Sequence edits to a minibinder against a flatworm NTF2-related export protein

The starting design was a 78-residue minibinder that lay with its third strand paired to a strand of the target, an NTF2-related export protein from Platyhelminthes. The structures and binding effects described here, however plausible, were computed and not measured.

Target sequence: MAEPVTISSVPPNLNDPEERQAWRTASEAAEKFSSLFYRSLDKPGRPDLPGFYTENAILLWNGNRVESRPEVVAYWTKLPRSQTNLHTLSAQPIQKAISGGSSLVMVNVFGTIKFDGNPSKTFSETFFLIQESNLWRVQSDTFRFIE

Starting binder sequence: NNSDIKNLKIKYPEEKLPSGKLRKEVIVTYERGKEKGTLIFIVWAEDDDQFIEFMHEHLKRHGVDVPKEELRKKAKKV

Structure prediction before any mutation:
Amino acid sequence: MAEPVTISSVPPNLNDPEERQAWRTASEAAEKFSSLFYRSLDKPGRPDLPGFYTENAILLWNGNRVESRPEVVAYWTKLPRSQTNLHTLSAQPIQKAISGGSSLVMVNVFGTIKFDGNPSKTFSETFFLIQESNLWRVQSDTFRFIE
Amino acid sequence: NNSDIKNLKIKYPEEKLPSGKLRKEVIVTYERGKEKGTLIFIVWAEDDDQFIEFMHEHLKRHGVDVPKEELRKKAKKV
């Protein structure tokens, strides 16, 4: 495999009412999700964090792969308390043929994060959100610092 | 670098967040050689200078490397 395949490179057709509504729905879900997620991430002990992940979620944290909800939550909880500030957010609905029929939203977040005892750093984070029981939960989470 | 920004659209909501920041929805349509693209994103900024800075960083991260001065000229209110 010489090149990665990315679903997020498909541009929207804003003249199509169904596609326009799908993008609006994804954007609204992503913005609400992100507000709640980072508020939870920034709490001491991160007690609400487990509810944001699916059972078989995957976290890639600066190249460290962590699998399953309990392990992902444990990984985040071992990190110092954080303070995040969001700069930008983009969201894309994922075609159901690619997602296997499930509602799936890709979210890209860019901002700053300061872990206690560490300097503030710019980060990017990519979520793949799947809808379970009318809740958006993280199936895949890729977090990295940006130089 | 053949990146050009065309049809830049900025919604300027009157909404203030509890933090005092402004929220802007941005649609950028651009051409790069024969390629055409559209980016749709939200920016949270405290002022116009920070808005340009964060938009520039977001666009550059998505392969649209346009100087801040050009963005400033194109990102005028409608």
């Amino acid at each position: 495999m010489a090149e990665p395949v990315t679903i997020s490179s498909v541009p929207p057709n804003l003249n199509d009412p169904e596609e326009r509504q799908a993008w609006r729905t994804a954007s609204e879900a992503a913005e609400k999700f992100s507000s709640l997620f980072y508020r939870s991430l920034d709490k001491p002990g991160r007690p609400d964090l487990p509810g944001f992940y699916t059972e078989n979620a995957i976290l890639l944290w600066n190249g460290n792969r962590v699998e399953s909800r309990p392990e992902v939550v444990a990984y985040w909880t071992k990190l110092p308390r954080s303070q995040t500030n969001l700069h930008t957010l983009s969201a894309q609905p994922i075609q159901k043929a690619i997602s296997g029929g499930s509602s799936l939203v890709m979210v890209n977040v860019f901002g700053t994060i300061k872990f206690d005892g560490n300097p503030s750093k710019t980060f990017s984070e990519t979520f793949f959100l799947i809808q379970e029981s009318n809740l958006w939960r993280v199936q895949s989470d890729t977090f990295r610092f940006i130089e | 670098n053949n990146s050009d920004i065309k049809n830049l659209k900025i919604k300027y909501p009157e909404e203030k967040l509890p933090s005092g920041k402004l929220r802007k929805e941005v649609i950028v349509t651009y051409e790069r050689g024969k390629e055409k693209g559209t980016l749709i994103f939200i920016v949270w900024a405290e002022d116009d200078d920070q808005f340009i800075e964060f938009m520039h960083e977001h666009l550059k991260r998505h392969g649209v490397d346009v100087p801040k001065e050009e963005l400033r000229k194109k990102a005028k209110k409608v």

Binder I42 and W44 made backbone hydrogen bonds with target L89 and H87, respectively. Along the same binder strand, T38 met target P12, I40 met target L14 and W23, and F41 and V43 rested on target S90 and T88. From the binder's first helix, F54, E57 and H58 reached target H87, F110 and T88, respectively. Binder R23, on the second strand, formed a salt bridge with target E31. All edits were made to the binder.

Candidate 1. T38V replaced the third-strand threonine that lay against target P12. Per the model, binding moved upward relative to the starting design, and this candidate became the current lead. Valine kept the same contact. Exchanging a hydroxyl for a methyl group probably suited the nonpolar proline ring.

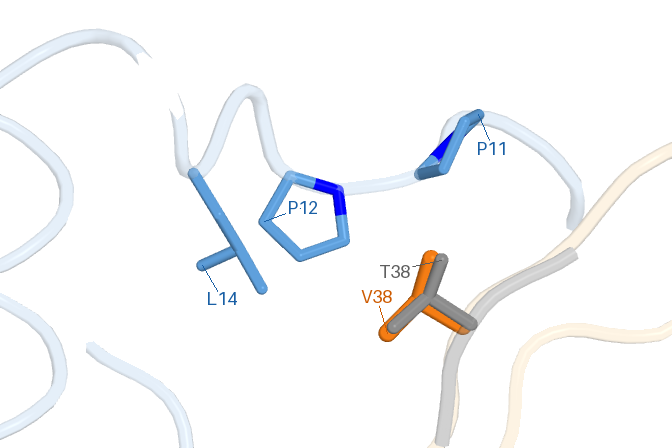
T38V beside target P11, P12 and L14, with the old side chain in gray, the new one in orange and target residues in blue. The close-ups each come from a single predicted structure, whose polar contacts are dashed; only those that persist from model to model count as bonds in the text.

Candidate 2. V43I/E57Q changed a strand valine resting on target T88 and a helix glutamate that had no steady contact in the current lead. Predicted affinity was reduced. Binder I43 only grazed target H87 and T88, and binder Q57 scarcely reached that histidine. The larger isoleucine may have fitted poorly, although the edits were not separated.

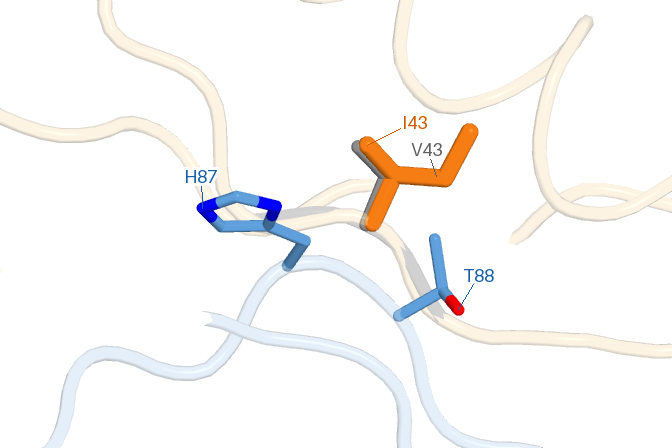
V43I with target H87 and T88.

Candidate 3. E35A/I42M altered the third strand, where E35 had no steady partner and I42 lay against target E31. Versus the current lead, the candidate was predicted to bind worse. Alanine gained no contact, while methionine kept the backbone bond to target L89 but lost E31. That loss offered a possible explanation, without excluding an effect of E35A.

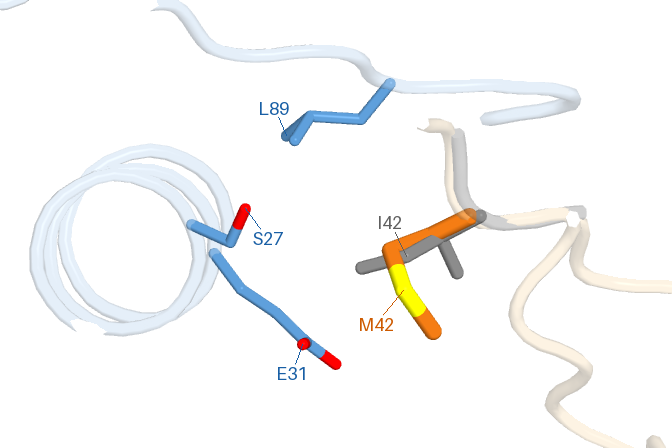
I42M near target S27, E31 and L89.

Candidate 4. F54Y added a hydroxyl to the first-helix ring that leaned on target H87. Following the edit, modelled binding was essentially unaltered, and the current lead was retained. Tyrosine preserved the packing and added a hydrogen bond to the histidine, which perhaps only repaid the cost of removing water from the polar groups.

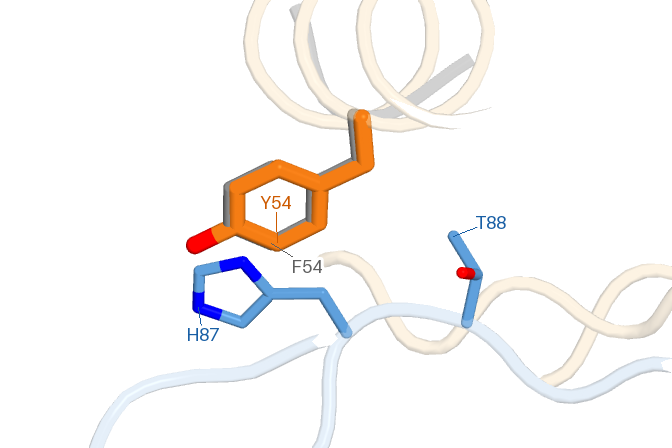
F54Y beside target H87 and T88.

Candidate 5. R61H replaced a first-helix arginine that touched target F110 and I146. Per the model, binding moved neither appreciably up nor down, and the edit was not kept. Histidine held both contacts, and binder E57 gained a hydrogen bond to target H87. Either side chain apparently could cover this nonpolar patch.

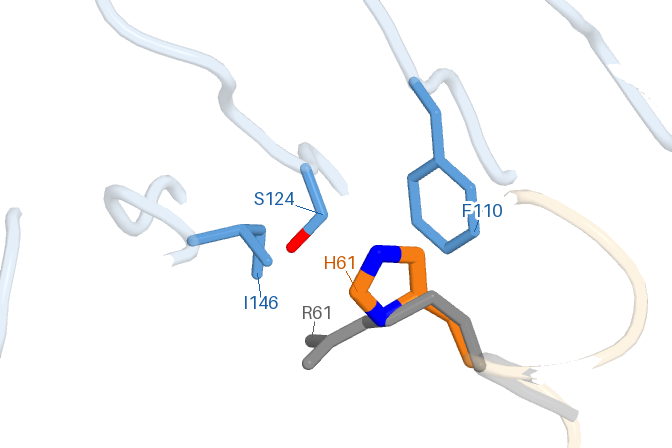
R61H with target F110, S124 and I146.

Candidate 6. V43Y put an aromatic ring in place of the valine on target T88. Computed affinity was greatly reduced. Tyrosine made only glancing contact with target H87 and T88, and the binder shifted: its I42 and F54 picked up target T88, its A45 met target H87, and its R61 left target I146. The ring was probably too bulky for the original arrangement.

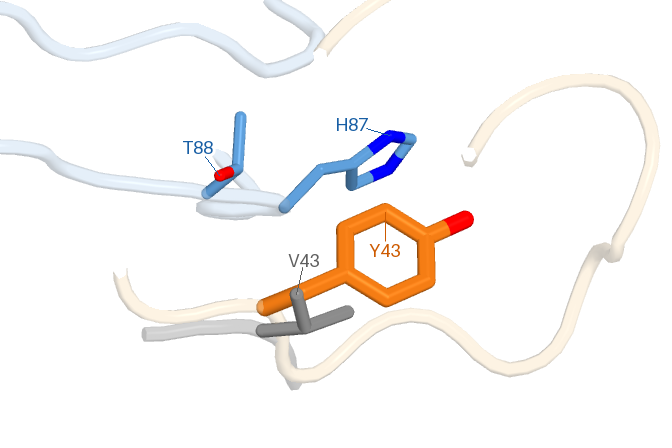
V43Y near target H87 and T88.

Candidate 7. I42Q/H58A replaced the isoleucine against target E31 and the helix histidine that touched and hydrogen-bonded to target T88. Versus the current lead, this candidate was expected to bind far worse. Glutamine retained the backbone bond and leaned on target L89, while alanine touched T88 without a hydrogen bond. Binder H62 gained a bond to target S90, but binder W44 lost target E31. Both the missing histidine bond and poorer packing around E31 may have contributed.

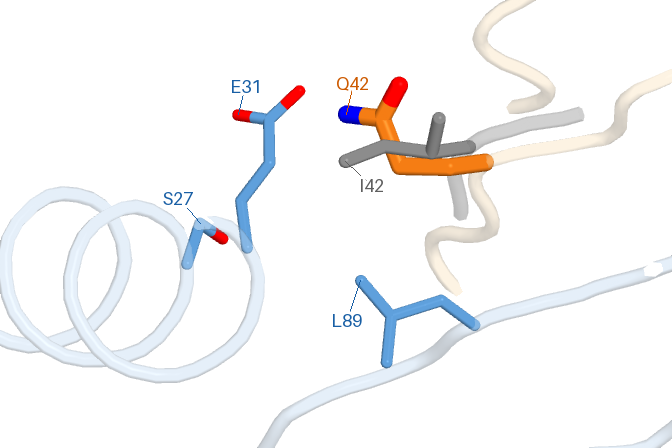
I42Q with target S27, E31 and L89.

Candidate 8. W44E removed the strand tryptophan that spanned target E31, L86, T88 and L89. Following the edit, predicted binding was reduced. Glutamate kept only target L86 and the backbone bond to H87. Binder R23 traded its salt bridge for hydrogen bonds to target S34 and the E31 backbone. A broad packing surface had given way to a negative charge near an acidic residue, which likely explained the decline.

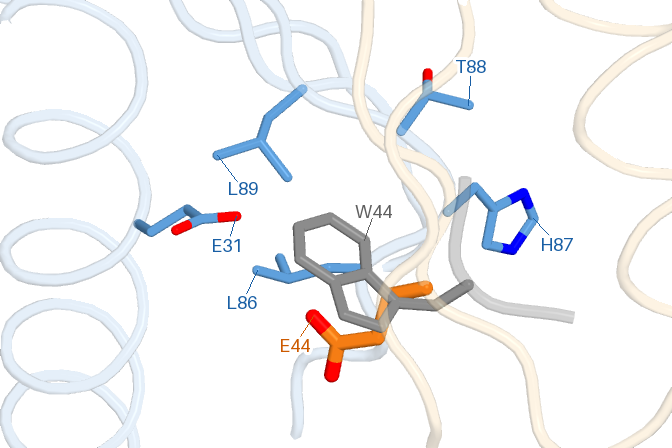
W44E among target E31, L86, H87, T88 and L89.

Candidate 9. I40P/H62N changed the strand isoleucine on target L14 and W23 and a first-helix histidine that brushed target S90 and N108. Per the model, binding moved upward, and both edits joined T38V in the current lead. Proline rested on target W23, and asparagine hydrogen-bonded to target N108. Binder V38 now reached target L14, and binder H58 gained packing and a hydrogen bond with target S90. Strand and helix may have settled more snugly, though neither edit could be credited alone.

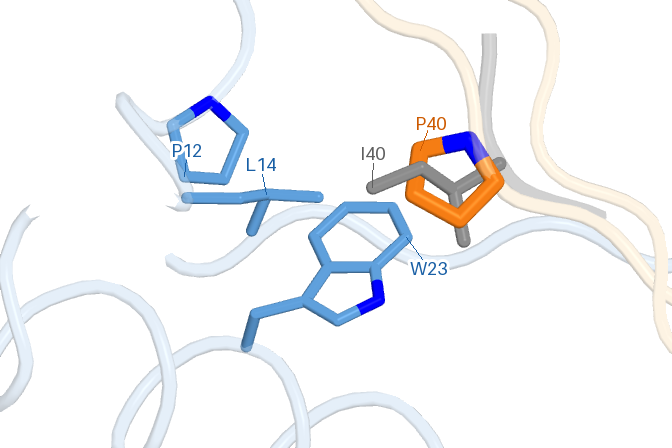
I40P beside target P12, L14 and W23.

Candidate 10. K36P/F54H replaced a third-strand lysine with no steady contact and the phenylalanine on target H87. Predicted affinity was reduced. Proline grazed target P11, and the new histidine touched and hydrogen-bonded to target H87. Binder H58, however, lost its hold on target S90, which may have outweighed the added bond.

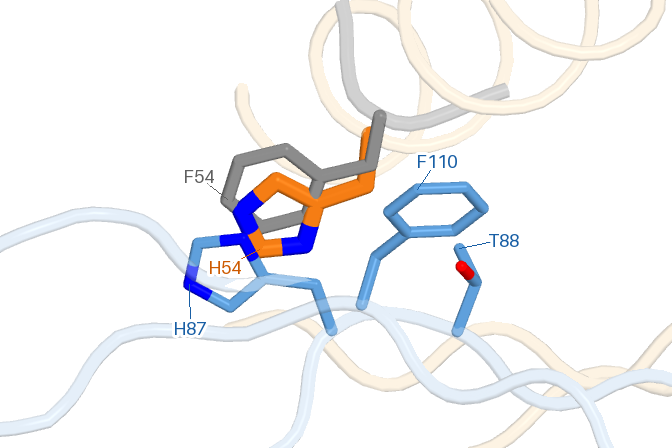
F54H with target H87, T88 and F110.

Candidate 11. F54H alone exchanged the phenyl ring on target H87 for an imidazole. Versus the current lead, it was modelled to bind worse. The ring still touched H87, but binder H58 again parted from target S90. Given that tyrosine had been tolerated, the position seemed to prefer a larger, less polar ring than histidine's.

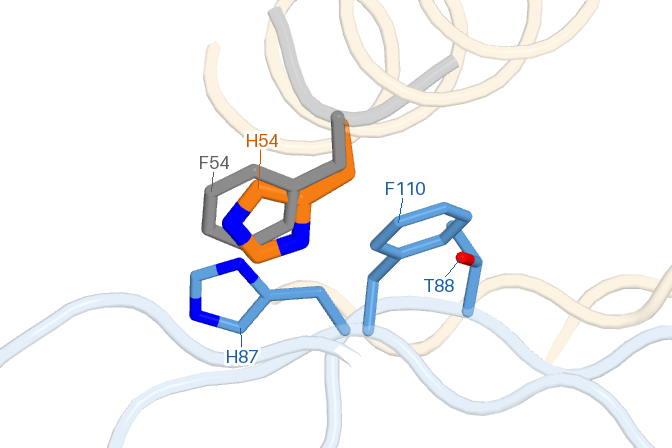
F54H as a single edit, near target H87, T88 and F110.

Candidate 12. P40K replaced the proline resting on target W23. Following the edit, computed binding was reduced. Lysine lost W23 and merely skimmed target S90, while binder V38 and H58 lost target L14 and S90, respectively. A flexible, charged chain probably matched this nonpolar surface less well than proline or isoleucine.

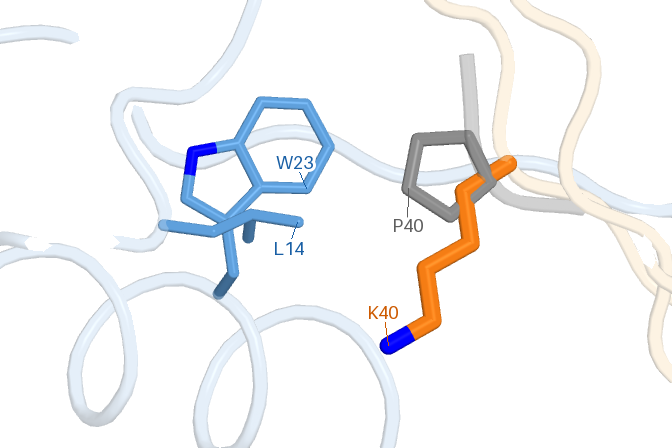
P40K beside target L14 and W23.

Candidate 13. I42E placed an acid where isoleucine lay against target E31 and paired with the L89 backbone. Per the model, binding moved sharply downward. The binder could not be placed reliably, so no new contacts could be assigned. Repulsion between the glutamates was a plausible cause.

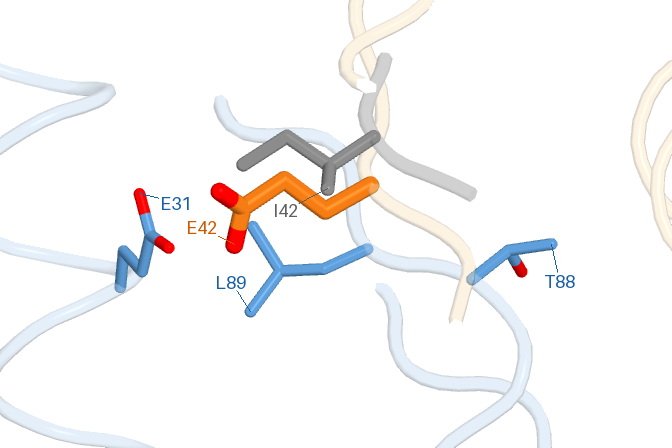
I42E laid onto the earlier design's pose, with target E31, T88 and L89.

Candidate 14. F54H/N62K altered the helix residues that leaned on target H87 and hydrogen-bonded to target N108, respectively. Expected affinity was reduced. Each new side chain touched the same partner, but lysine made no hydrogen bond. Binder E57 gained a bond to target H87, while binder V38 and H58 lost target L14 and S90. Since F54H was unfavorable by itself, the effect of N62K remained uncertain.

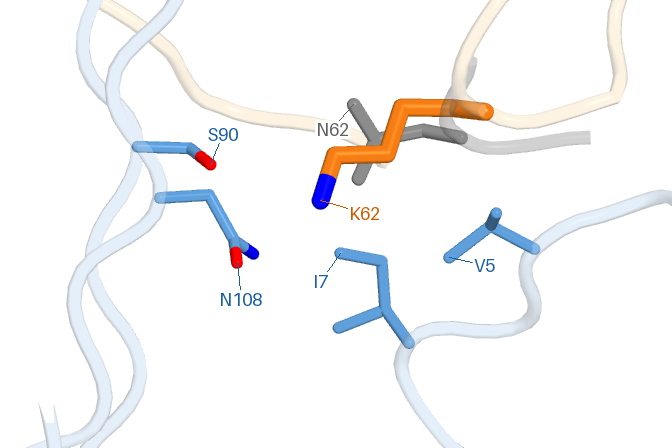
N62K near target V5, I7, S90 and N108.

Candidate 15. V43S substituted a small polar residue for the valine on target T88. Versus the current lead, it was predicted to bind far worse. Serine hardly reached target H87 and T88. Binder F41 picked up target T88, and binder H58 lost its packing against target S90. Together with the tyrosine result, this suggested a closely fitted site suited to a compact, nonpolar side chain.

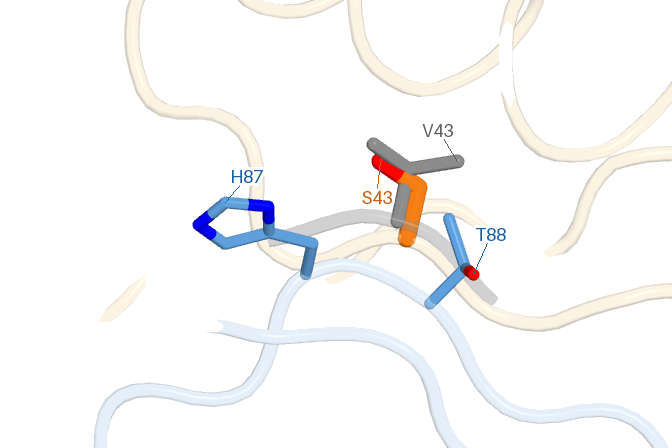
V43S with target H87 and T88.

Candidate 16. Y30R/E57Q changed a second-strand tyrosine that brushed target P11 and the glutamate that, in the current lead, lay against target F110. Following the edits, modelled binding was greatly reduced. No dependable arrangement of the complex emerged, so contacts could not explain the result, and neither edit could be singled out.

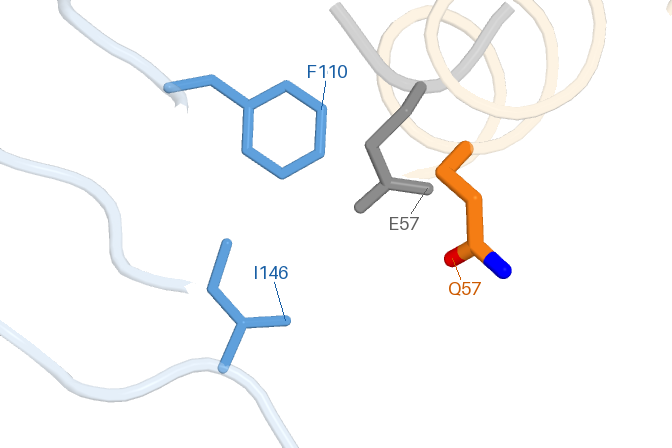
E57Q laid onto the earlier design's pose, with target F110 and I146.

Candidate 17. K36P alone replaced the strand lysine that lacked a steady partner. Per the model, binding stayed about level, and the current lead stood. Proline likewise made no lasting contact, consistent with F54H having caused the decline in candidate 10.

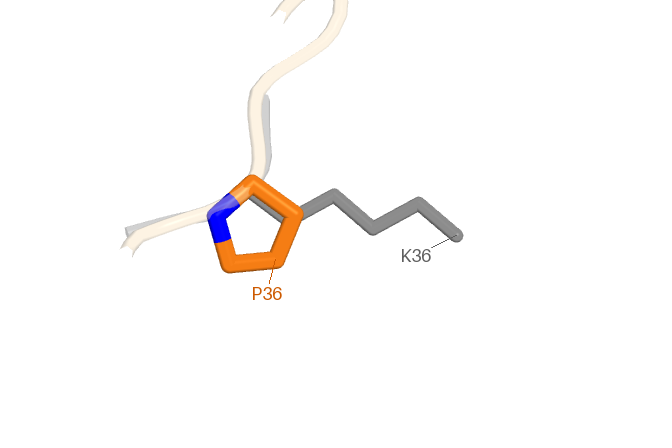
K36P, with no target residue close enough to be drawn.

Candidate 18. I42M alone exchanged the branched side chain on target E31 for an unbranched one. Predicted affinity was greatly reduced. The backbone bond to target L89 survived, but methionine lost E31 and binder H58 lost target S90, although binder R23 gained packing on target E31. Nonpolar character apparently was not enough: isoleucine's shape and its preference for strands probably mattered too.

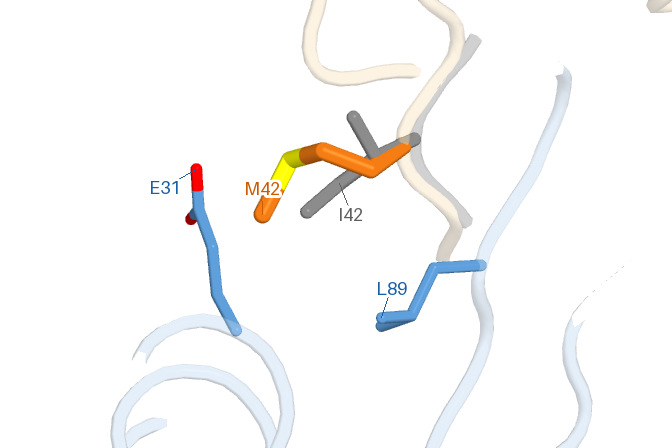
I42M beside target E31 and L89.

Candidate 19. E69D shortened a second-helix glutamate that had no steady target contact. Versus the current lead, it was predicted to bind about equally well and was not kept. Aspartate also made no lasting contact, and conserving a charge outside the interface presumably changed little.

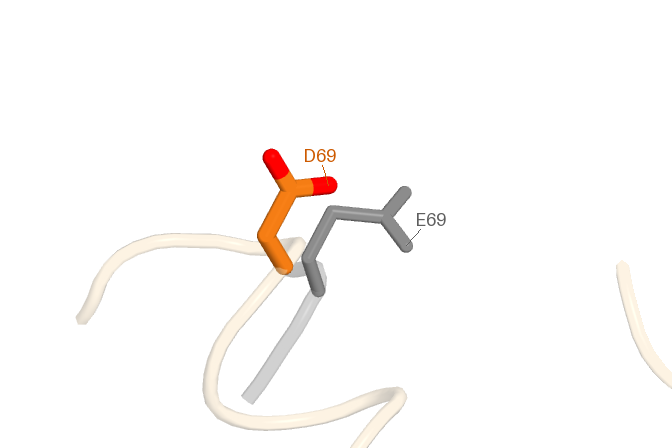
E69D, with no target residue near enough to be shown.

The best design overall was candidate 9, which carried T38V/I40P/H62N. It was predicted to bind better than the starting design, with a confidently modelled interface.

Final binder sequence: NNSDIKNLKIKYPEEKLPSGKLRKEVIVTYERGKEKGVLPFIVWAEDDDQFIEFMHEHLKRNGVDVPKEELRKKAKKV

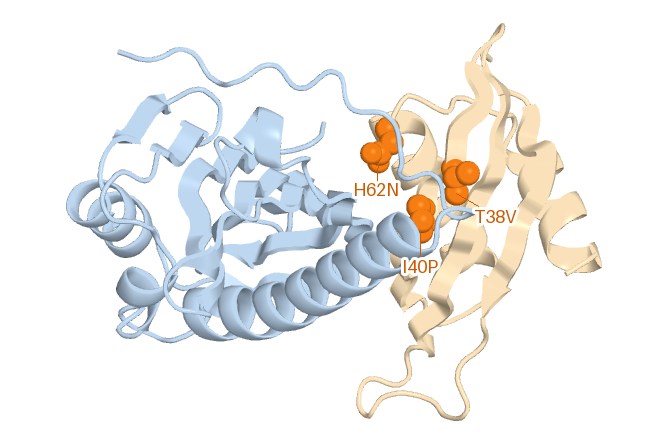
The final complex, with the target in pale blue, the binder in pale orange and the side chains of T38V/I40P/H62N as orange spheres.

The predictions favored a binder whose strand paired with the backbone of target H87 and L89 and carried closely fitting nonpolar side chains: branched I42 against target E31, compact V43 on target T88, and broad W44 across target E31, L86, T88 and L89, alongside the salt bridge from binder R23. Near target L14 and W23, they favored valine at binder position 38 and proline at 40, the latter introduced together with asparagine at 62. On the binder helix, they favored phenylalanine or tyrosine at 54 against target H87, histidine at 58 bonding to target T88 and S90, and that asparagine bonding to target N108. They disfavored lysine at binder position 40, glutamate at 42 or 44, methionine at 42, a bulky or small polar residue at 43, and histidine at 54. An added hydrogen bond did not by itself ensure better predicted binding.